The target was a cytoplasmic protein from Hyphomicrobiales: MNRQELERAQSHSVHNRAELETSRRCGCFHCESVFTASAVLHWTDRSRVQGEWTALCPSCGIDSVIGDAAGFGMSPVFLREMKDRWFGSGRA

Our starting point was a 63-residue minibinder: SRKIRRAFELGFKNFKEKVFAEIRKALGVKSPKDLEEFIKLREELKDKVREIFLAFFFRKLNQ

The two are predicted to dock like this:
């Protein structure tokens, strides 16, 4: 993915409850887990508009969740490229 | 200022993700109970993390 695609994808990891709930698959680009929106137990950025809440990953608790309704497939390659860009190759 | 606000939000999102990932690692979060406690802690700390990033971002704008 190029820089603009990586940044656009990251922008879908905030205020995304409505988008996640229309996604077939959601993925975390910190721990690389894949799940459905029903697995999300905790939300942050909890405004009066529930659809604008931000998911926390059910496995790792980081606000790094994207749904495939954003236009990105939840492949291992996609999640690893996002992890490398935003968290650095997983070495730390 | 629309550009500045978007640059702030993108930068803050990235900073926050990295900060809490490092905190989670340092605390050795492993069990479901550890994860619940970590999530409570991050919700308590999020405004402080925003304040730190805002102070840094403002200094960078004034250079």
């Amino acid at each position: 993915m190029n820089r603009q695609e990586l940044e656009r994808a990251q922008s879908h990891s905030v205020h995304n409850r409505a988008e996640l709930e229309t996604s077939r698959r959601c993925g975390c680009f910190h721990c690389e887990s894949v799940f459905t929106a029903s697995a999300v137990l905790h939300w942050t950025d909890r405004s009066r508009v529930q659809g604008e809440w931000t998911a926390l990953c059910p496995s790792c608790g980081i606000d790094s969740v994207i749904g495939d309704a954003a236009g990105f497939g939840m492949s291992p390659v996609f999640l690893r490229e996002m992890k490398d860009r935003w968290f650095g190759s997983g070495r730390a | 200022s629309r550009k500045i606000r978007r640059a702030f939000e993108l930068g803050f999102k990235n900073f926050k993700e990295k900060v809490f990932a490092e905190i989670r690692k340092a605390l050795g979060v492993k069990s479901p109970k550890d994860l619940e406690e970590f999530i409570k802690l991050r919700e308590e700390l999020k405004d402080k993390v925003r304040e730190i990033f805002l102070a840094f971002f403002f200094r960078k704008l004034n250079q």

Every structure and outcome you'll meet here was computed, and none was measured.

## Mutant 1

We began with Leu10Tyr+Leu35Gln. Leu10, on the binder's first helix, grazed target Gln10, while Leu35, on its second, rested against target Ser59 and Cys60. The predicted verdict: strongly destabilizing for binding. The binder sat differently, with its Tyr10 against target His30 and Cys60 and its Gln35 lacking a steady partner. We couldn't blame either substitution alone.

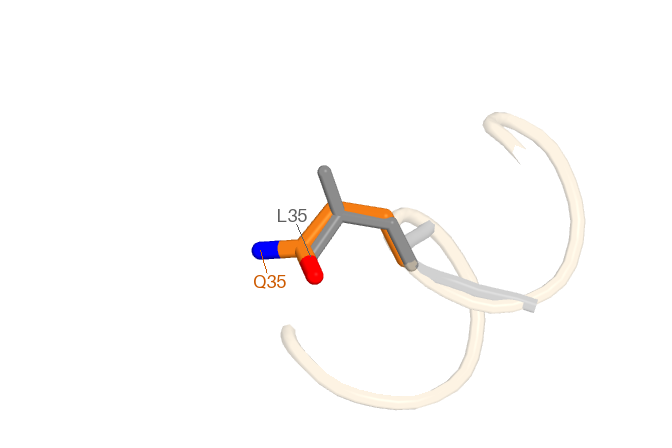
Leu35Gln, with the old binder overlaid on the new pose, shows the old side chain in gray and the new in orange; target residues, blue elsewhere, are too distant to appear. In every panel, a dashed line is a polar contact in that particular model; the text follows the consensus of the predictions, so the two can differ.

## Mutant 2

Next came Lys16Tyr+Glu36His. Binder Lys16 had formed a salt bridge with target Asp63, and binder Glu36 a hydrogen bond with target His42. The pair left the predicted hold far looser than that of the incumbent, our best design so far. The binder couldn't be placed reliably, so there were no contacts to explain why.

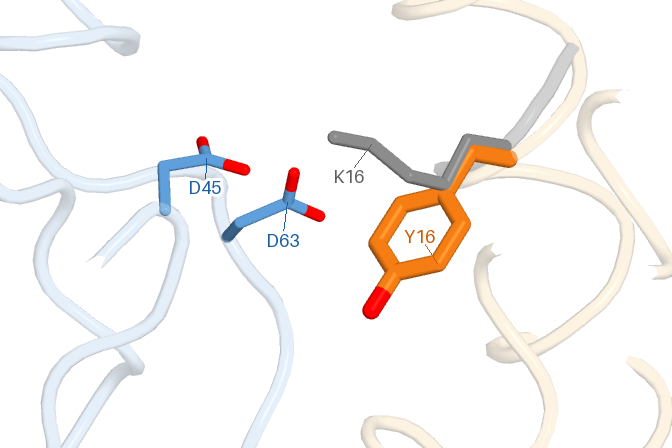
Lys16Tyr is overlaid on the earlier pose, beside target Asp45 and Asp63.

## Mutant 3

Asn14Ala trimmed a first-helix residue lying against target Trp86. Once it was introduced, the design became a tighter binder by prediction, and the new incumbent. Alanine kept that contact, and binder Arg42 settled against target Asp63. A small, nonpolar, helix-friendly residue probably suited the tryptophan ring better than an amide.

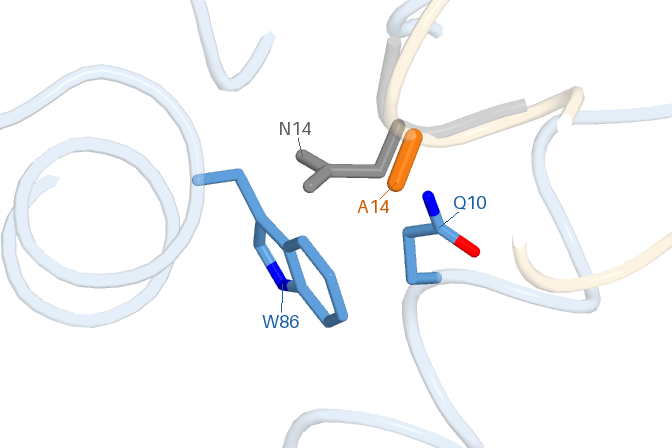
Asn14Ala appears with target Gln10 and Trp86.

## Mutant 4

Arg42Val replaced that second-helix arginine, which touched target Leu56 and paired with target Asp63. The computed verdict: severely destabilizing. No trustworthy pose emerged, but valine presumably lacked both the reach and the charge to engage the aspartate.

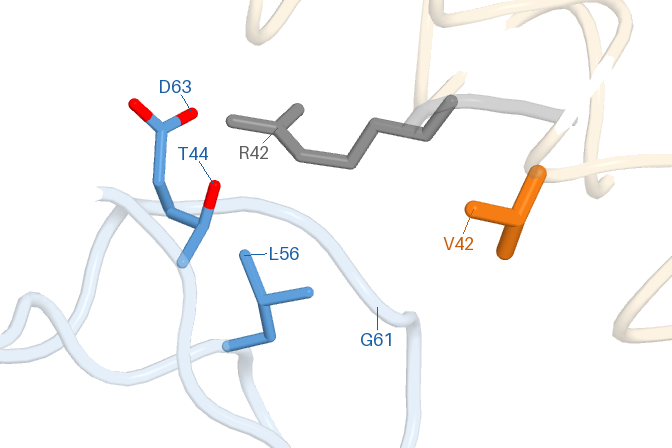
Arg42Val is overlaid on the earlier pose, with target Thr44, Leu56, Gly61 and Asp63.

## Mutant 5

Now consider Glu17Asn, on the first helix. The glutamate had hydrogen-bonded to target Gln10, touched target Phe29 and Phe87, and sat near target Asp63. The substitution left the modelled hold tighter, and it was carried forward. Asparagine kept only the Phe87 contact, so relief of repulsion between two negative charges likely outweighed the losses.

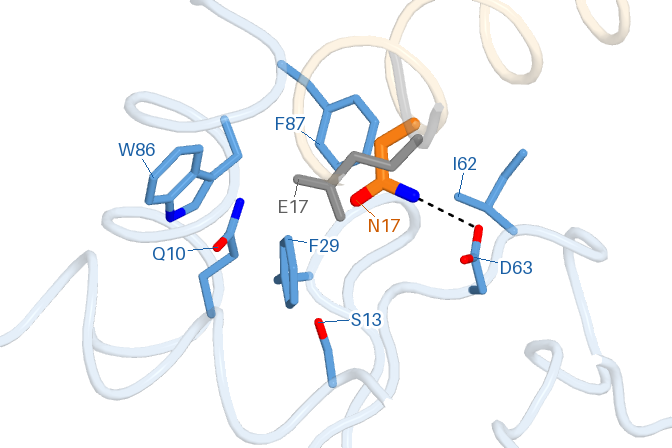
Glu17Asn is shown among target Gln10, Phe29, Asp63 and Phe87.

## Mutant 6

Leu35Ser changed the leucine resting on target Cys60. With serine in place, the design became a weaker predicted binder. The new residue only brushed target Ser59, and binder Leu10 slipped off target Glu7 and Trp86. Serine was probably too small to cover this stretch of target loop.

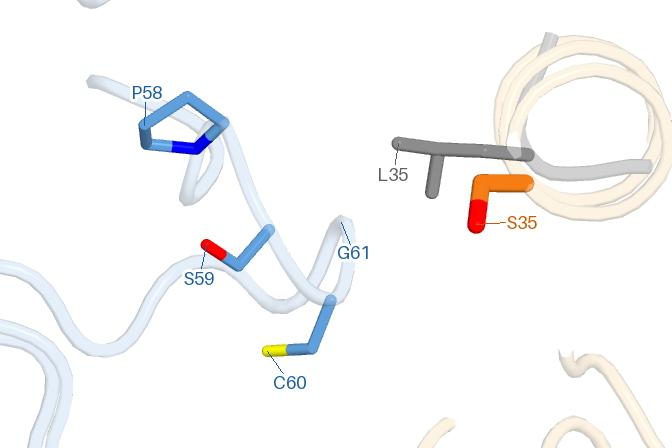
Leu35Ser faces target Pro58, Ser59, Cys60 and Gly61.

## Mutant 7

Glu36Lys reversed the charge of a second-helix residue hydrogen-bonded to target His42. The predicted verdict: neutral for binding, so the incumbent stayed. Lysine found no lasting partner, which suggested the hydrogen bond was dispensable.

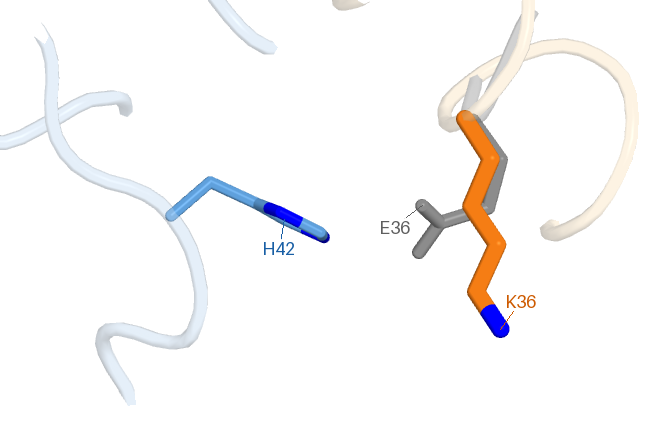
Glu36Lys appears beside target His42.

## Mutant 8

Then came Leu10His+Lys13Tyr, both on the first helix. The leucine had touched target Glu7 and Trp86. The lysine had hydrogen-bonded to the backbones of target Ser13 and Asp63 and formed a salt bridge with the latter. Once both were changed, the design became a far weaker binder by prediction.

Histidine kept only target Glu7. Tyrosine made several contacts but gave up the salt bridge and the bond to the target's Ser13 backbone. The missing positive charge was a plausible cause, though the pairing kept us from isolating it.

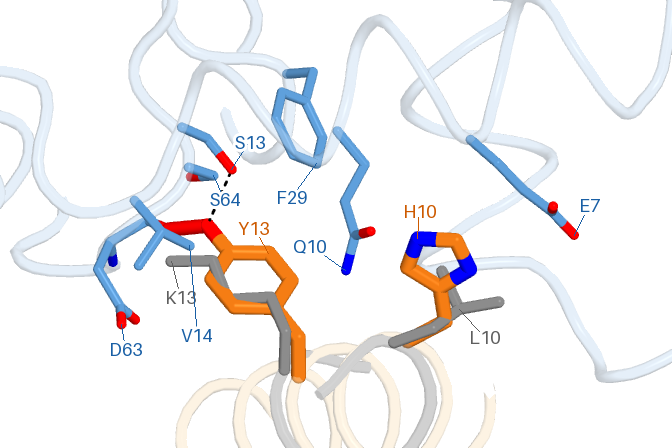
Leu10His+Lys13Tyr is shown with target Glu7, Gln10, Ser13, Val14 and Asp63.

## Mutant 9

What about Leu10Lys, changing only the leucine against target Glu7 and Trp86? It left the computed hold about as it was, and wasn't kept. Lysine formed a salt bridge with target Glu7 but also approached target Arg3, so the new attraction may have been offset by repulsion and lost packing.

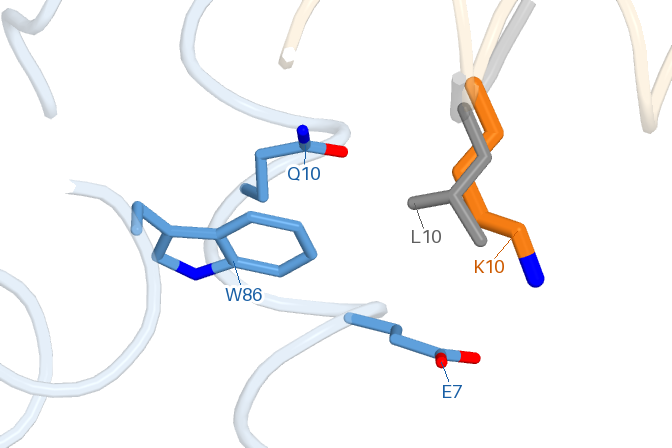
Leu10Lys appears with target Glu7, Gln10 and Trp86.

## Mutant 10

In Arg24Met+Glu43Pro, the first-helix arginine had hydrogen-bonded to the backbone of target Cys60, and the second-helix glutamate to target Thr44. The modelled verdict: heavily destabilizing. Both bonds vanished and the binder shifted. Methionine couldn't donate that hydrogen bond, and proline may have strained its helix; either could have contributed.

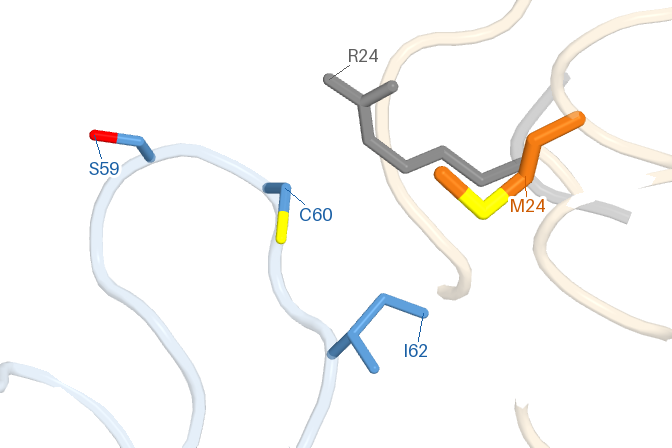
Arg24Met is shown near target Ser59, Cys60 and Ile62.

## Mutant 11

Leu35His brought us back to the leucine on target Cys60. It left the predicted hold essentially unchanged, and the incumbent stood. Histidine preserved the contact, while binder Arg24 gained a bond to the backbone of target Ser59. Apparently a polar residue could serve here if it still covered the cysteine.

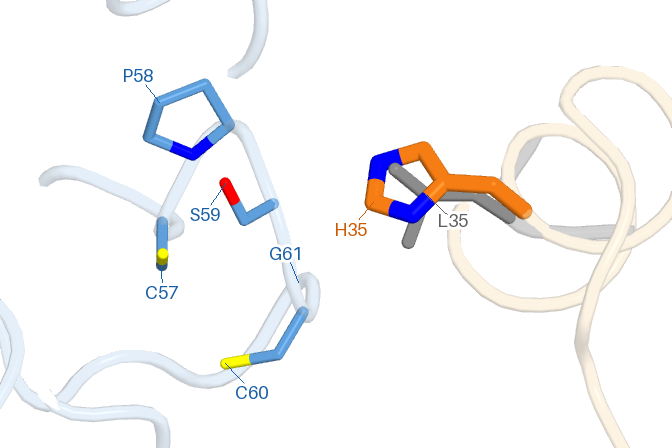
Leu35His faces the target segment from Cys57 to Gly61.

## Mutant 12

Next was Asn17Leu+Phe58Leu. The asparagine had touched target Phe87; the phenylalanine, on the binder's second helix, had no stable target contact. With both leucines introduced, the design became a tighter predicted binder, and both were carried forward.

Binder Leu17 nestled against target Phe29, Asp63, Ser64 and Phe87, although binder Lys16 lost its salt bridge. Binder Leu58 still had no partner. Filling a partly aromatic patch seemed the likelier explanation, but neither substitution was tested alone.

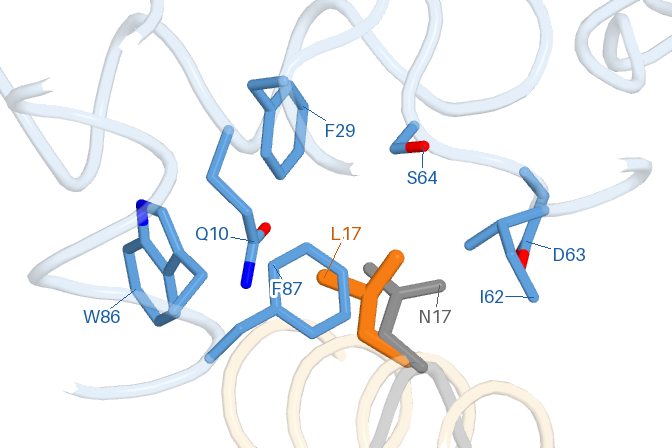
Asn17Leu sits among target Phe29, Asp63, Ser64 and Phe87.

## Mutant 13

Arg24Ile replaced the arginine that lay against target Cys60 and Ile62 and bonded to the cysteine's backbone. The computed verdict: destabilizing for binding. Isoleucine retained only target Ile62. Binder Lys16 recovered its salt bridge, but that apparently couldn't make up for releasing the cysteine.

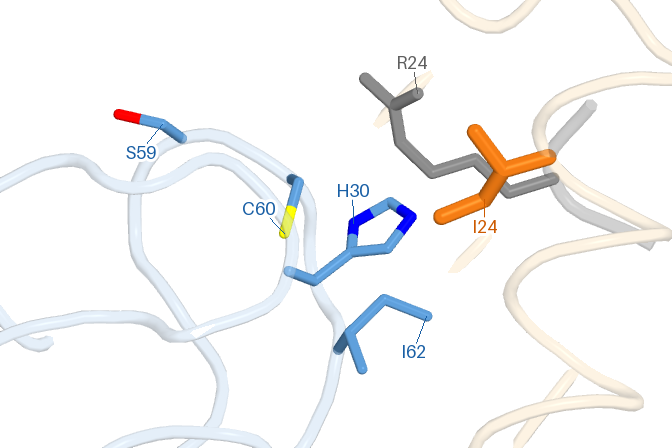
Arg24Ile appears with target His30, Ser59, Cys60 and Ile62.

## Mutant 14

Lys18Arg altered a first-helix residue that just skimmed target Trp86 and Phe87. It left the modelled hold level with the incumbent's, and wasn't adopted. Arginine came near the similarly charged target Arg91, seemingly at little cost in this peripheral spot.

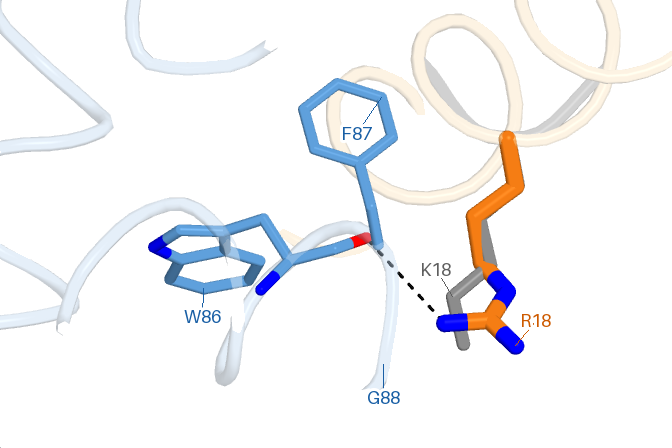
Lys18Arg is shown beside target Trp86, Phe87 and Gly88.

## Mutant 15

Leu17Met+Arg24Ile changed the leucine against target Phe29 and Phe87, along with the arginine bonded to target Cys60. Once the pair went in, the design became a weaker binder by prediction. Methionine kept the leucine's contacts and added target Gln10, while isoleucine again lost the cysteine. Since Arg24Ile had hurt on its own, it probably explained the decline, and methionine offered no rescue.

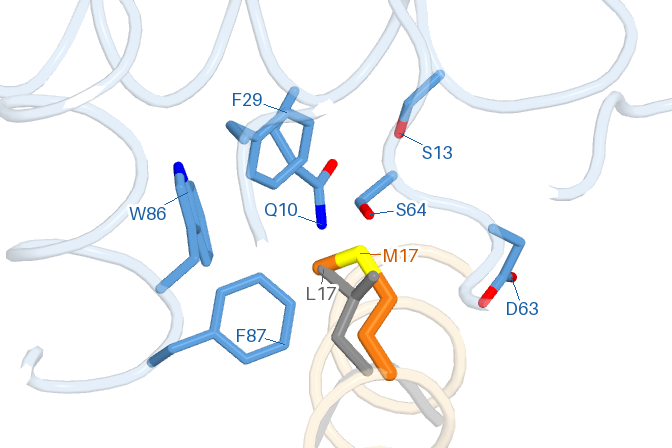
Leu17Met sits among target Gln10, Phe29, Asp63, Ser64 and Phe87.

## Mutant 16

Leu35Met put a more flexible side chain where leucine met target Cys60. The predicted verdict: neutral, so leucine stayed. Methionine spread across target Ser59, Cys60 and Gly61, but binder Ile39 and Arg42 lost some packing, perhaps an even trade.

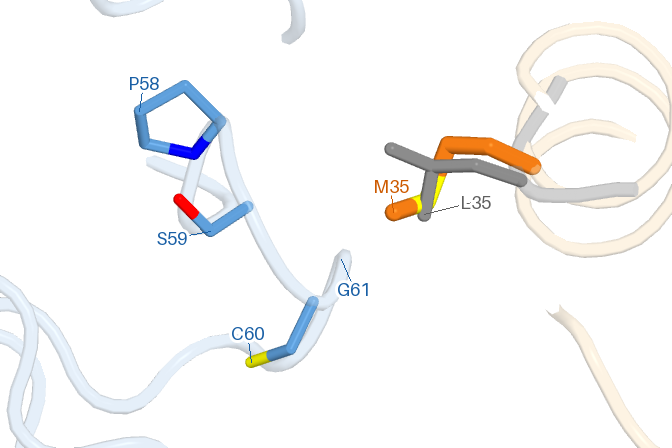
Leu35Met faces target Pro58, Ser59, Cys60 and Gly61.

## Mutant 17

Val19Ile enlarged a first-helix residue with no persistent target contact. It left the computed hold much as it was, and the incumbent remained. Isoleucine didn't engage the target either, which was probably why.

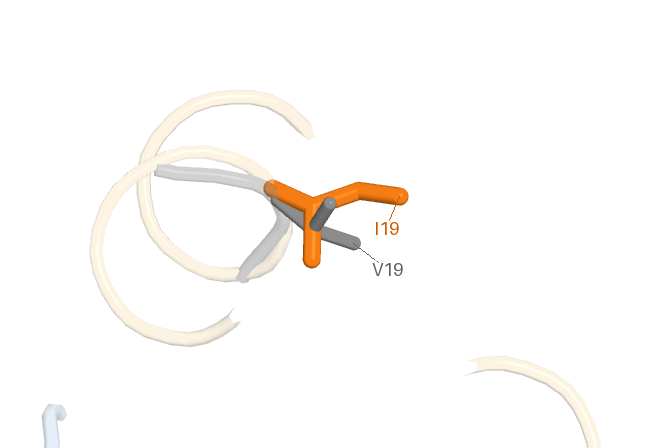
Val19Ile is shown with no target residue near enough to draw.

## What the predictions favored

So the best design overall was mutant 12, carrying Asn14Ala+Glu17Leu+Phe58Leu relative to the start. It was predicted to bind far better than the starting design, with a confidently modelled interface.

Here is its sequence: SRKIRRAFELGFKAFKLKVFAEIRKALGVKSPKDLEEFIKLREELKDKVREIFLAFFLRKLNQ

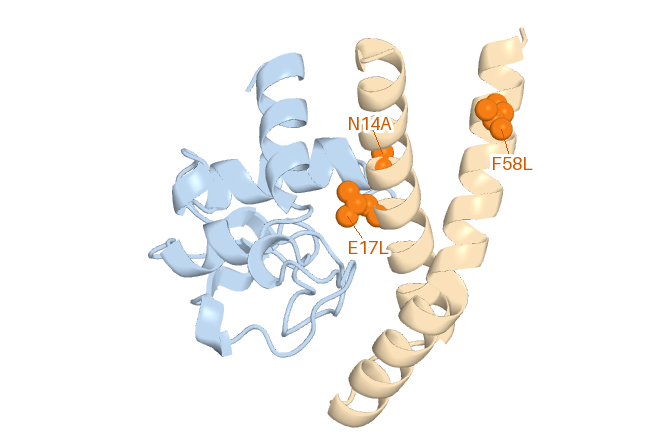
The final complex shows the target in pale blue and the binder in pale orange, with side chains that differ from the start as orange spheres.

What should you take home about this target? The predictions favored positive charge around its Asp63, supplied by binder Lys13 and Arg42, and an arginine at binder position 24 to reach the backbone of target Cys60. They favored alanine at binder position 14, against target Trp86, and an uncharged residue at 17, leucine in the best design, against target Phe29 and Phe87.

Binder position 35 did best with enough bulk to cover target Cys60, whether from leucine, methionine or histidine. Nearby, binder Phe38 and Ile39 provided nonpolar packing around target Gly61, though neither was varied. Binder positions 10, 18, 19 and 36 each tolerated the single substitution tried.

As for what to avoid in a binder, the predictions argued against an acid at 17, a tiny side chain at 35, and trading the arginine at 24 or 42 for a short hydrophobic residue.